Substitutions in a helical minibinder against tubulin-specific chaperone A

The binder covered a helical surface of tubulin-specific chaperone A from Coemansia, where a few hydrophobic side chains lay among many charged ones. It had 63 residues, arranged as two helices joined by a loop. Nothing was measured: all structures and outcomes came from computational prediction.

Target sequence: MASKTAWSPEALKRSLKIKASAVKRLVKDKAVYMTELKEQQQRIENMRAQQGVHEADIRKQNEVLEETLQMIPHIERRIKDSTKDLENLLLTVKVELGSSQEFADAKAAIQEAKNALPEDTTAAEAEDDAATADVVA

Starting binder sequence: MRRRRRLRRSFYRLLRRYLRRKRRFLREEIAEVGDDDDDIELIIAIMLEELFDFAAFLLRRAR

Each step compared one binder substitution with the reference, the best design up to that point, beginning with the starting sequence. A substitution was carried forward only if it improved on the reference.

The first step was R21P in helix 1, where binder Arg21 lay against target Asp29 and Val32 and formed a salt bridge with the aspartate. The variant was predicted to be a weaker binder. Proline still touched Asp29 but lost the charge pair and the Val32 contact. Lacking a backbone amide hydrogen, it probably also strained the helix.

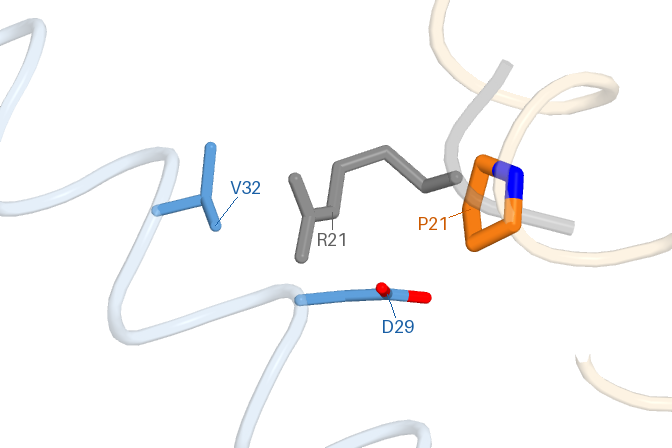
R21P beside target Asp29 and Val32, with the old side chain in gray, the new one in orange and target residues in blue. These views use one predicted model apiece and draw its polar contacts as dashes; the text counts only contacts that most of the models share.

R61N altered the end of helix 2, where binder Arg61 rested on target Gln70 and hydrogen-bonded to it. In the model, the substitution weakened the interface. Asparagine made no persistent contact with the target, probably because it was too short to reach Gln70.

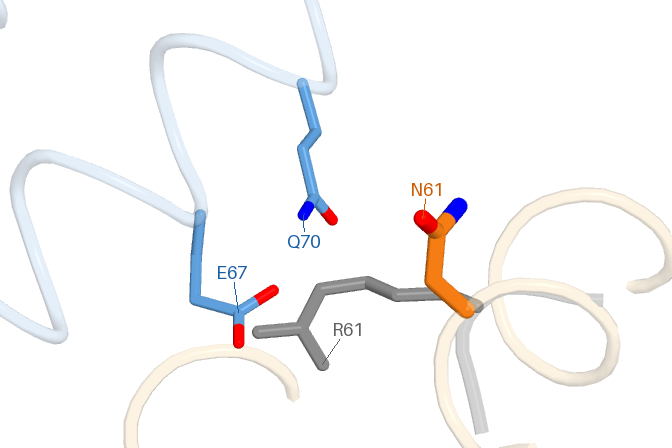
R61N with target Glu67 and Gln70.

S10H replaced binder Ser10, a helix 1 residue hydrogen-bonded to target Glu67. Its computed effect was to reduce binding. Histidine kept the hydrogen bond and added contact with Glu67, and binder Arg17 paired with that glutamate too, but binder Arg21 lost its salt bridge to target Asp29. The bulkier ring may have shifted how the helix sat.

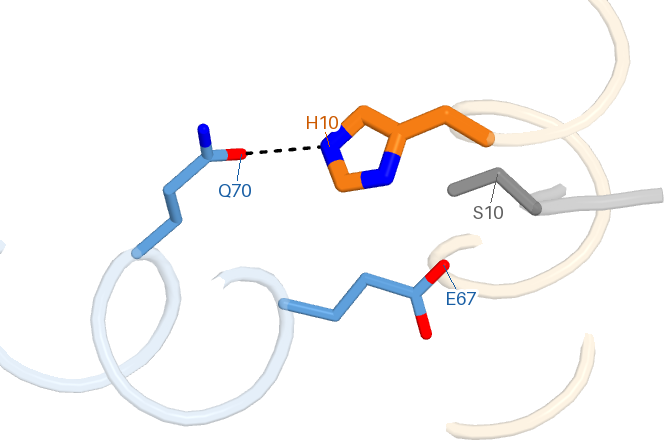
S10H with target Glu67 and Gln70.

F54V changed binder Phe54 in helix 2, whose ring lay against target Met71. Predicted engagement of the target fell relative to the reference. The variant could not be placed reliably on the target, so its contacts could not be read. A short, branched side chain probably could not fill the space the ring had occupied.

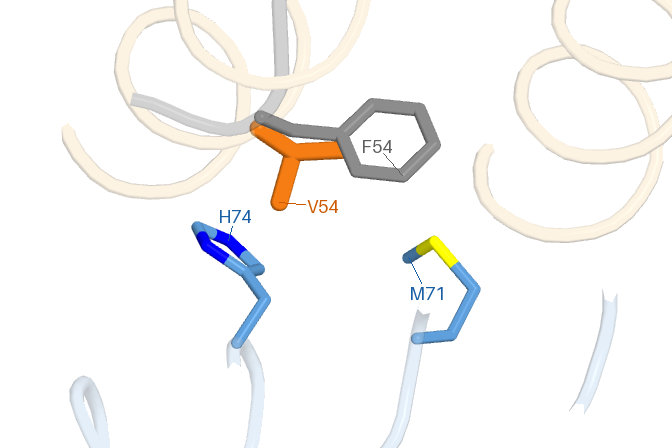
F54V with target Met71 and His74.

F54Q put a polar side chain at the same site, again replacing the ring that met target Met71. This variant was predicted to bind worse, and its binding geometry was also uncertain. Glutamine reaches further than valine, but its flexible chain and amide were probably a poor substitute for a flat, nonpolar surface.

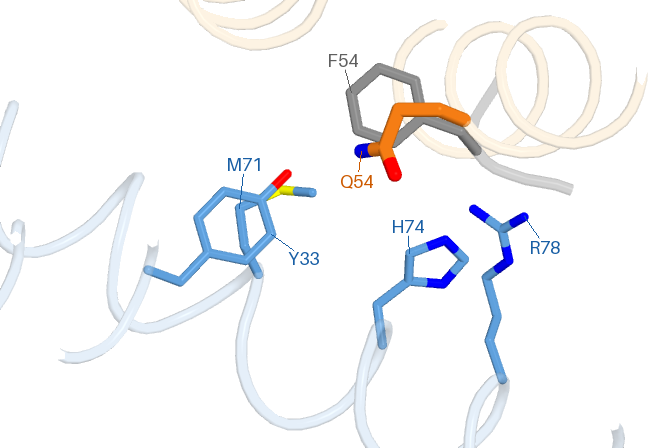
F54Q with target Tyr33, Met71, His74 and Arg78.

E29Q removed the charge from binder Glu29 in helix 1, which hydrogen-bonded to target Ser21 and formed a salt bridge with target Arg25. Predicted affinity held about level, and the reference was kept. Glutamine only grazed target Ile18 and Ser21. The two lost interactions apparently contributed little, as is common for polar pairs that compete with water.

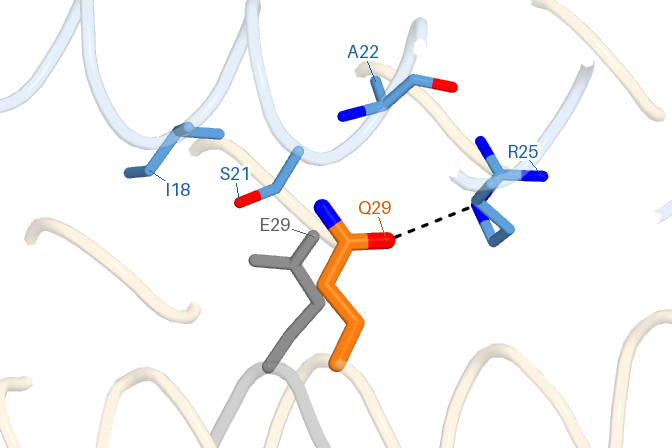
E29Q with target Ile18, Ser21, Ala22 and Arg25.

E49R reversed the charge of binder Glu49, a helix 2 residue with no persistent target contact. The variant was predicted to be a stronger binder and became the reference. Arginine made no lasting contact either. Elsewhere, binder Arg17 and Glu32 gained salt bridges to target Glu67 and Arg25, respectively, and binder Phe54 reached target His74, while binder Arg21 lost its bridge to target Asp29. The effect seemed indirect, and the contacts did not reveal its cause.

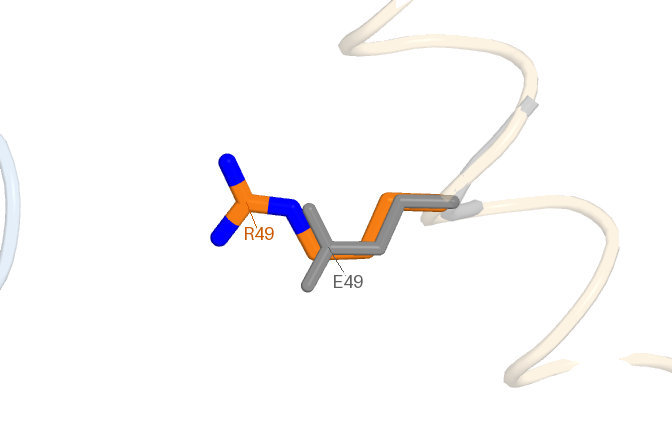
E49R, with no target residue near enough to be drawn.

L42V shortened binder Leu42 in helix 2, which lay against target Ser15 and Ile18. The modelled interface weakened. Valine kept the Ile18 contact but no longer reached Ser15, and the two salt bridges gained in the previous step disappeared. Leucine's extra length probably helped seat this end of the helix.

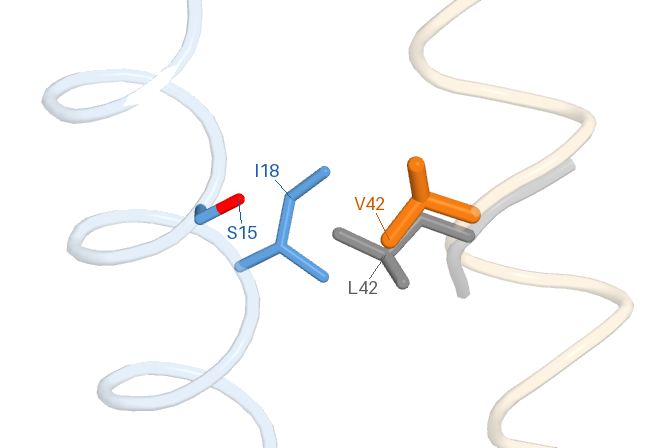
L42V with target Ser15 and Ile18.

R13W replaced binder Arg13 in helix 1, which ran along target Val64 and Glu67 and formed a salt bridge with the latter. The substitution was predicted to reduce binding. Tryptophan found no stable contact, and binder Arg17 also lost its bridge to Glu67. A rigid, neutral ring system was probably a poor match for this acidic patch.

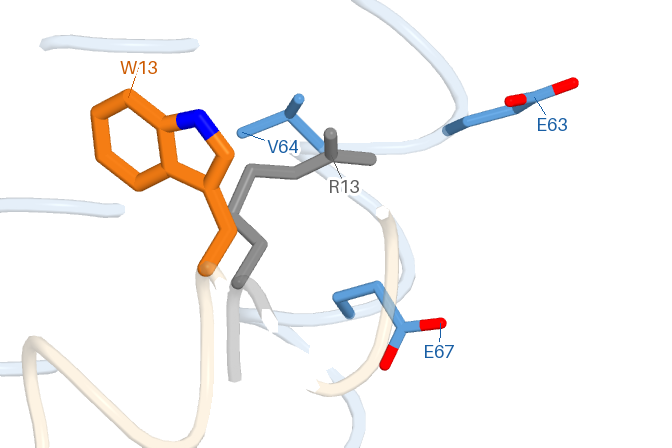
R13W with target Glu63, Val64 and Glu67.

Y18F removed the hydroxyl from binder Tyr18 in helix 1, which made only glancing contact with target Tyr33 and Met71. Computed engagement improved, and the reference became E49R+Y18F. Phenylalanine itself only brushed Tyr33, but binder Phe25, Val33 and Glu50 gained contacts with target Ala22, Ile18 and Arg78, respectively. Three salt bridges were lost, two to target Arg25 and one to target Glu67. Without the hydroxyl, the binder may have settled into a closer fit that outweighed those charge pairs.

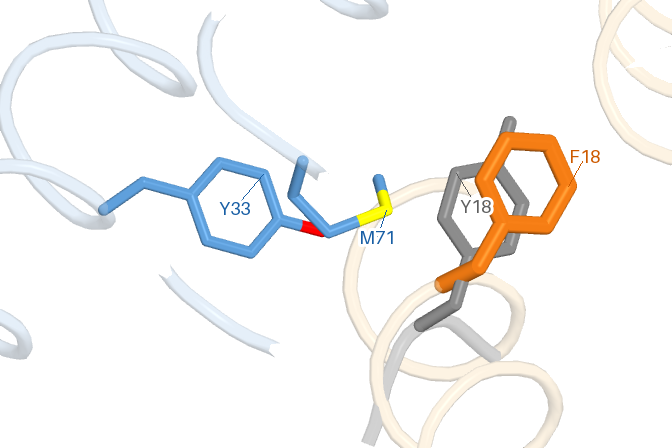
Y18F with target Tyr33 and Met71.

F54L returned to binder Phe54, which now touched both Met71 and His74 of the target. The variant was predicted to bind far worse. Leucine kept both contacts, and some others were gained, but binder Arg13 lost a salt bridge to target Glu63 and binder Arg17 lost its hydrogen bond to target Thr68. Together with the valine and glutamine results, this suggested that the size and shape of the ring mattered beyond hydrophobicity alone.

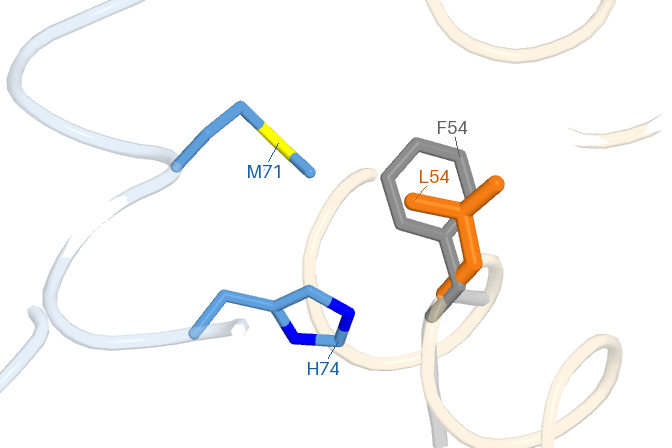
F54L with target Met71 and His74.

D36W placed a large aromatic residue in the loop, where binder Asp36 formed a salt bridge with target Arg14. Predicted affinity was essentially unchanged, and the substitution was not retained. Tryptophan lay against Arg14, so contact between ring and arginine may have compensated for the lost charge pair.

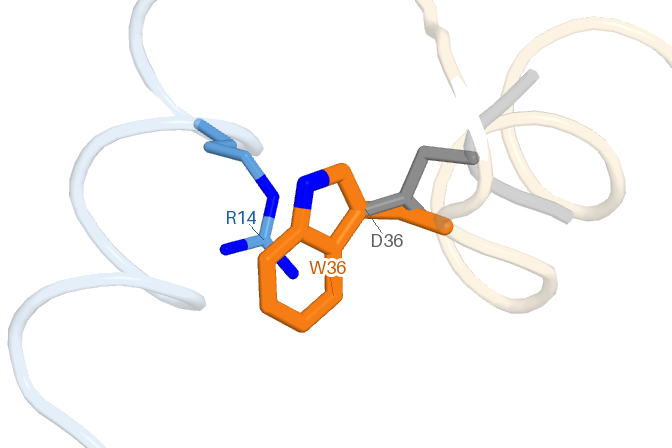
D36W with target Arg14.

F18M replaced binder Phe18, which had only slight contact with target Tyr33. The variant was predicted to be a far weaker binder, and no dependable binding geometry emerged. So light a contact did not explain so large a loss. The ring, shared by tyrosine and phenylalanine, may have supported the binder's own fold in a way that flexible methionine could not.

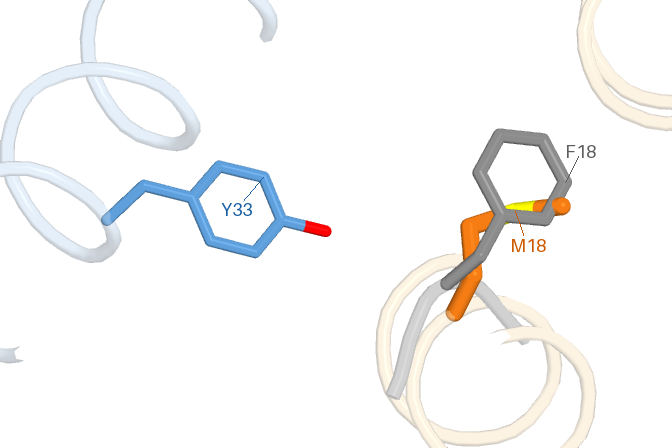
F18M with target Tyr33.

R49I changed binder Arg49, which in this reference just grazed target Arg78. The model indicated a weaker interface. Isoleucine grazed the same residue, but binder Asp36 lost its bridge to target Arg14, binder Ile43 lost contact with target Ile18, and binder Arg60 approached the like-charged target Arg77. Arginine had thus outperformed both glutamate and isoleucine here, for reasons its own contacts left open.

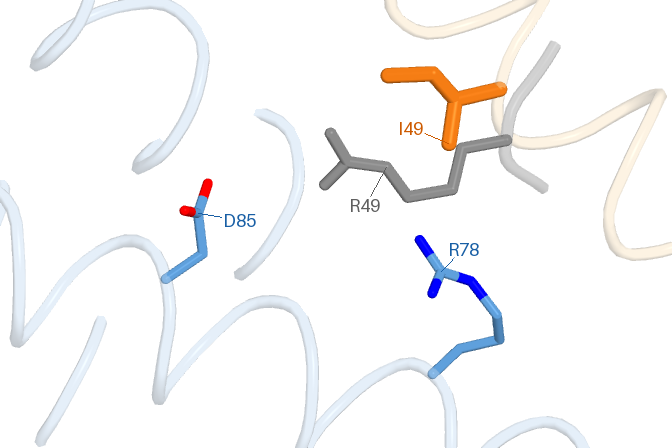
R49I with target Arg78 and Asp85.

S10V exchanged binder Ser10, which touched and hydrogen-bonded to target Glu67, for a nonpolar residue. The computed effect was a large reduction in binding. Valine cannot make that side-chain hydrogen bond and held no lasting target contact, and binder Glu50 lost its close contact with target Arg78. Read alongside S10H, this suggested that the site needed a side chain that was both small and able to donate a hydrogen bond.

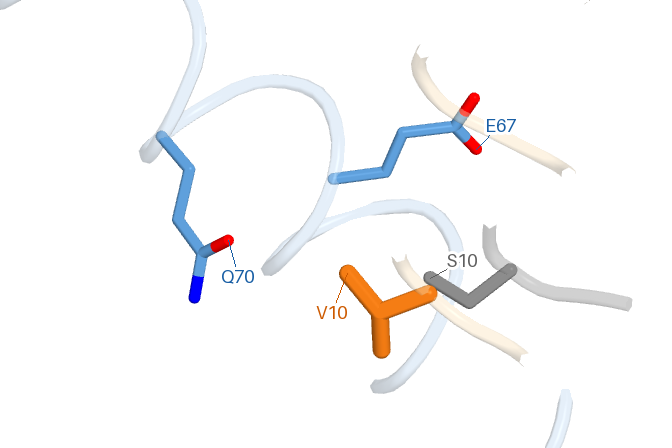
S10V with target Glu67 and Gln70.

L14M altered binder Leu14 in helix 1, which rested against target Glu67 and Met71. Predicted engagement was comparable to that of the reference, which remained in place. Methionine kept both contacts, suggesting that either of these similarly sized hydrophobic side chains could fill the site.

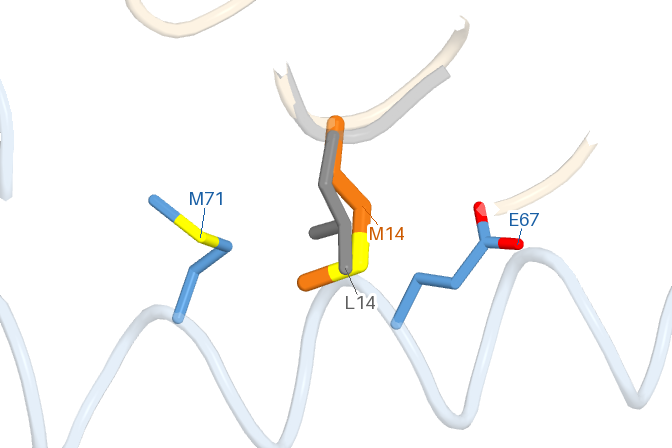
L14M with target Glu67 and Met71.

D39G removed the side chain of binder Asp39, near the start of helix 2, which contacted target Arg14 and Ile18 and formed a salt bridge with the arginine. The variant was predicted to bind better, making E49R+Y18F+D39G the reference. Glycine only skimmed those two residues, and the one new contact, between binder Arg60 and target Arg77, joined like charges. The contacts therefore did not account for the gain. Glycine may have relieved crowding near the loop, while binder Asp36 still supplied a partner for Arg14.

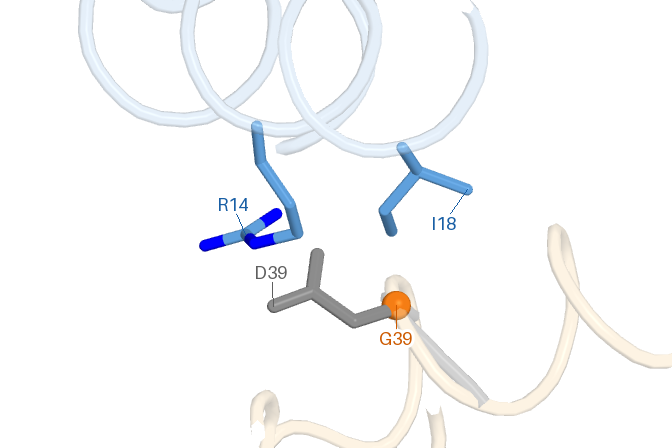
D39G with target Arg14 and Ile18.

R21P was then applied to this reference, in which binder Arg21 touched target Val32 and formed a salt bridge with target Asp29. Predicted affinity fell. Proline again kept only a contact with Asp29. Binder Arg17 and Arg20 gained polar interactions, but binder Glu50 lost its bridge to target Arg78. The loss in two backgrounds was consistent with a missing charge pair, a strained helix, or both.

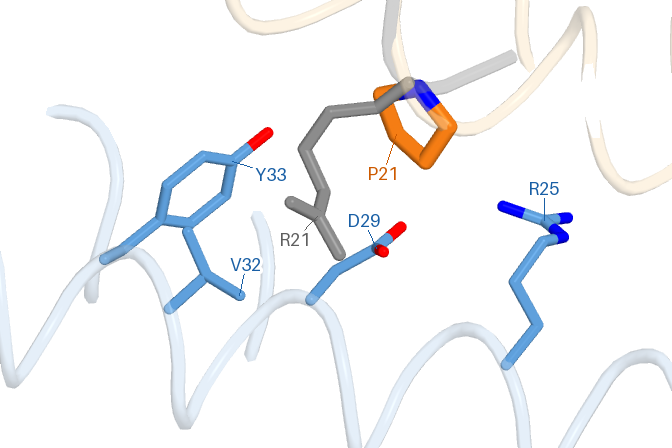
R21P with target Arg25, Asp29, Val32 and Tyr33.

E50D shortened binder Glu50 in helix 2, which lay along target Arg78 and formed a salt bridge with it. The variant was predicted to be a far weaker binder. Aspartate kept the bridge but lost the close side-chain packing, and binder Glu32 lost its bridge to target Lys17. Charge alone appeared insufficient: glutamate's extra methylene probably allowed the pair to form without displacing the binder.

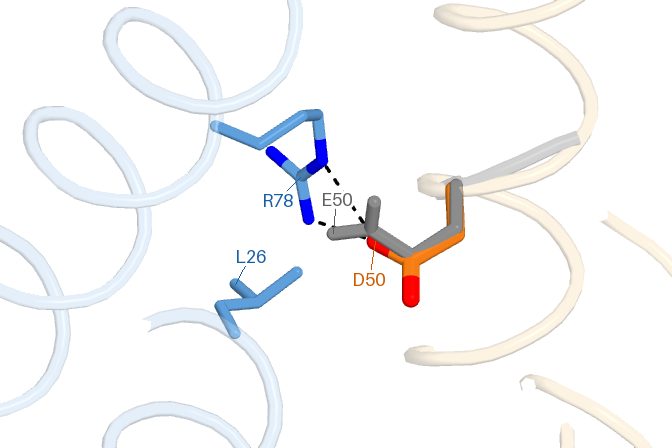
E50D with target Leu26 and Arg78.

The best design overall was Y18F+D39G+E49R. It was predicted to bind far better than the starting design, and its interface was modelled with confidence.

Final binder sequence: MRRRRRLRRSFYRLLRRFLRRKRRFLREEIAEVGDDDDGIELIIAIMLRELFDFAAFLLRRAR

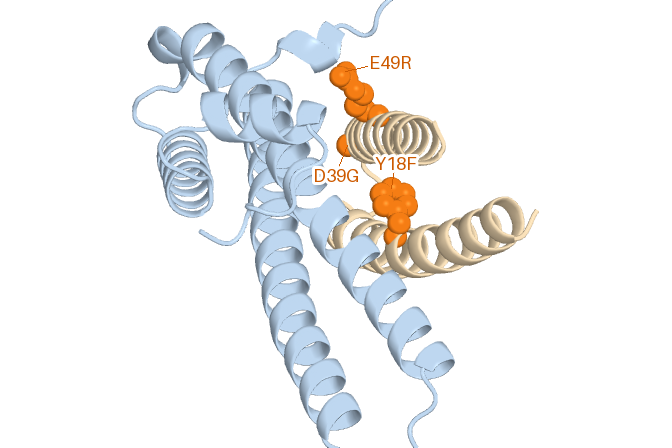
The final complex, with the target in pale blue, the binder in pale orange and the side chains that differ from the start as orange spheres.

Overall, the predictions favored hydrophobic contact around target Met71 and His74, with phenylalanine at binder position 54 and leucine or methionine at 14. Binder Phe57 covered the same patch but was not varied. A second patch, at target Ser15 and Ile18, favored leucine over valine at binder position 42. Among the polar sites, the preferred binder residues were a small hydrogen-bond donor, Ser10, facing target Glu67; long, basic Arg13 facing target Glu63 and Glu67; Arg21 facing target Asp29; Arg61 reaching target Gln70; and full-length Glu50 against target Arg78.

The three gains came from binder residues that ended up with little direct contact: Phe18, Gly39 and Arg49. Salt bridges were uneven in value, since those made by binder positions 29, 36 and 39 could each be given up without a predicted penalty. The predictions argued against proline within helix 1, loss of the ring at binder position 18 or 54, a bulky or nonpolar residue at 10, tryptophan at 13, and shorter side chains at 42, 50 and 61.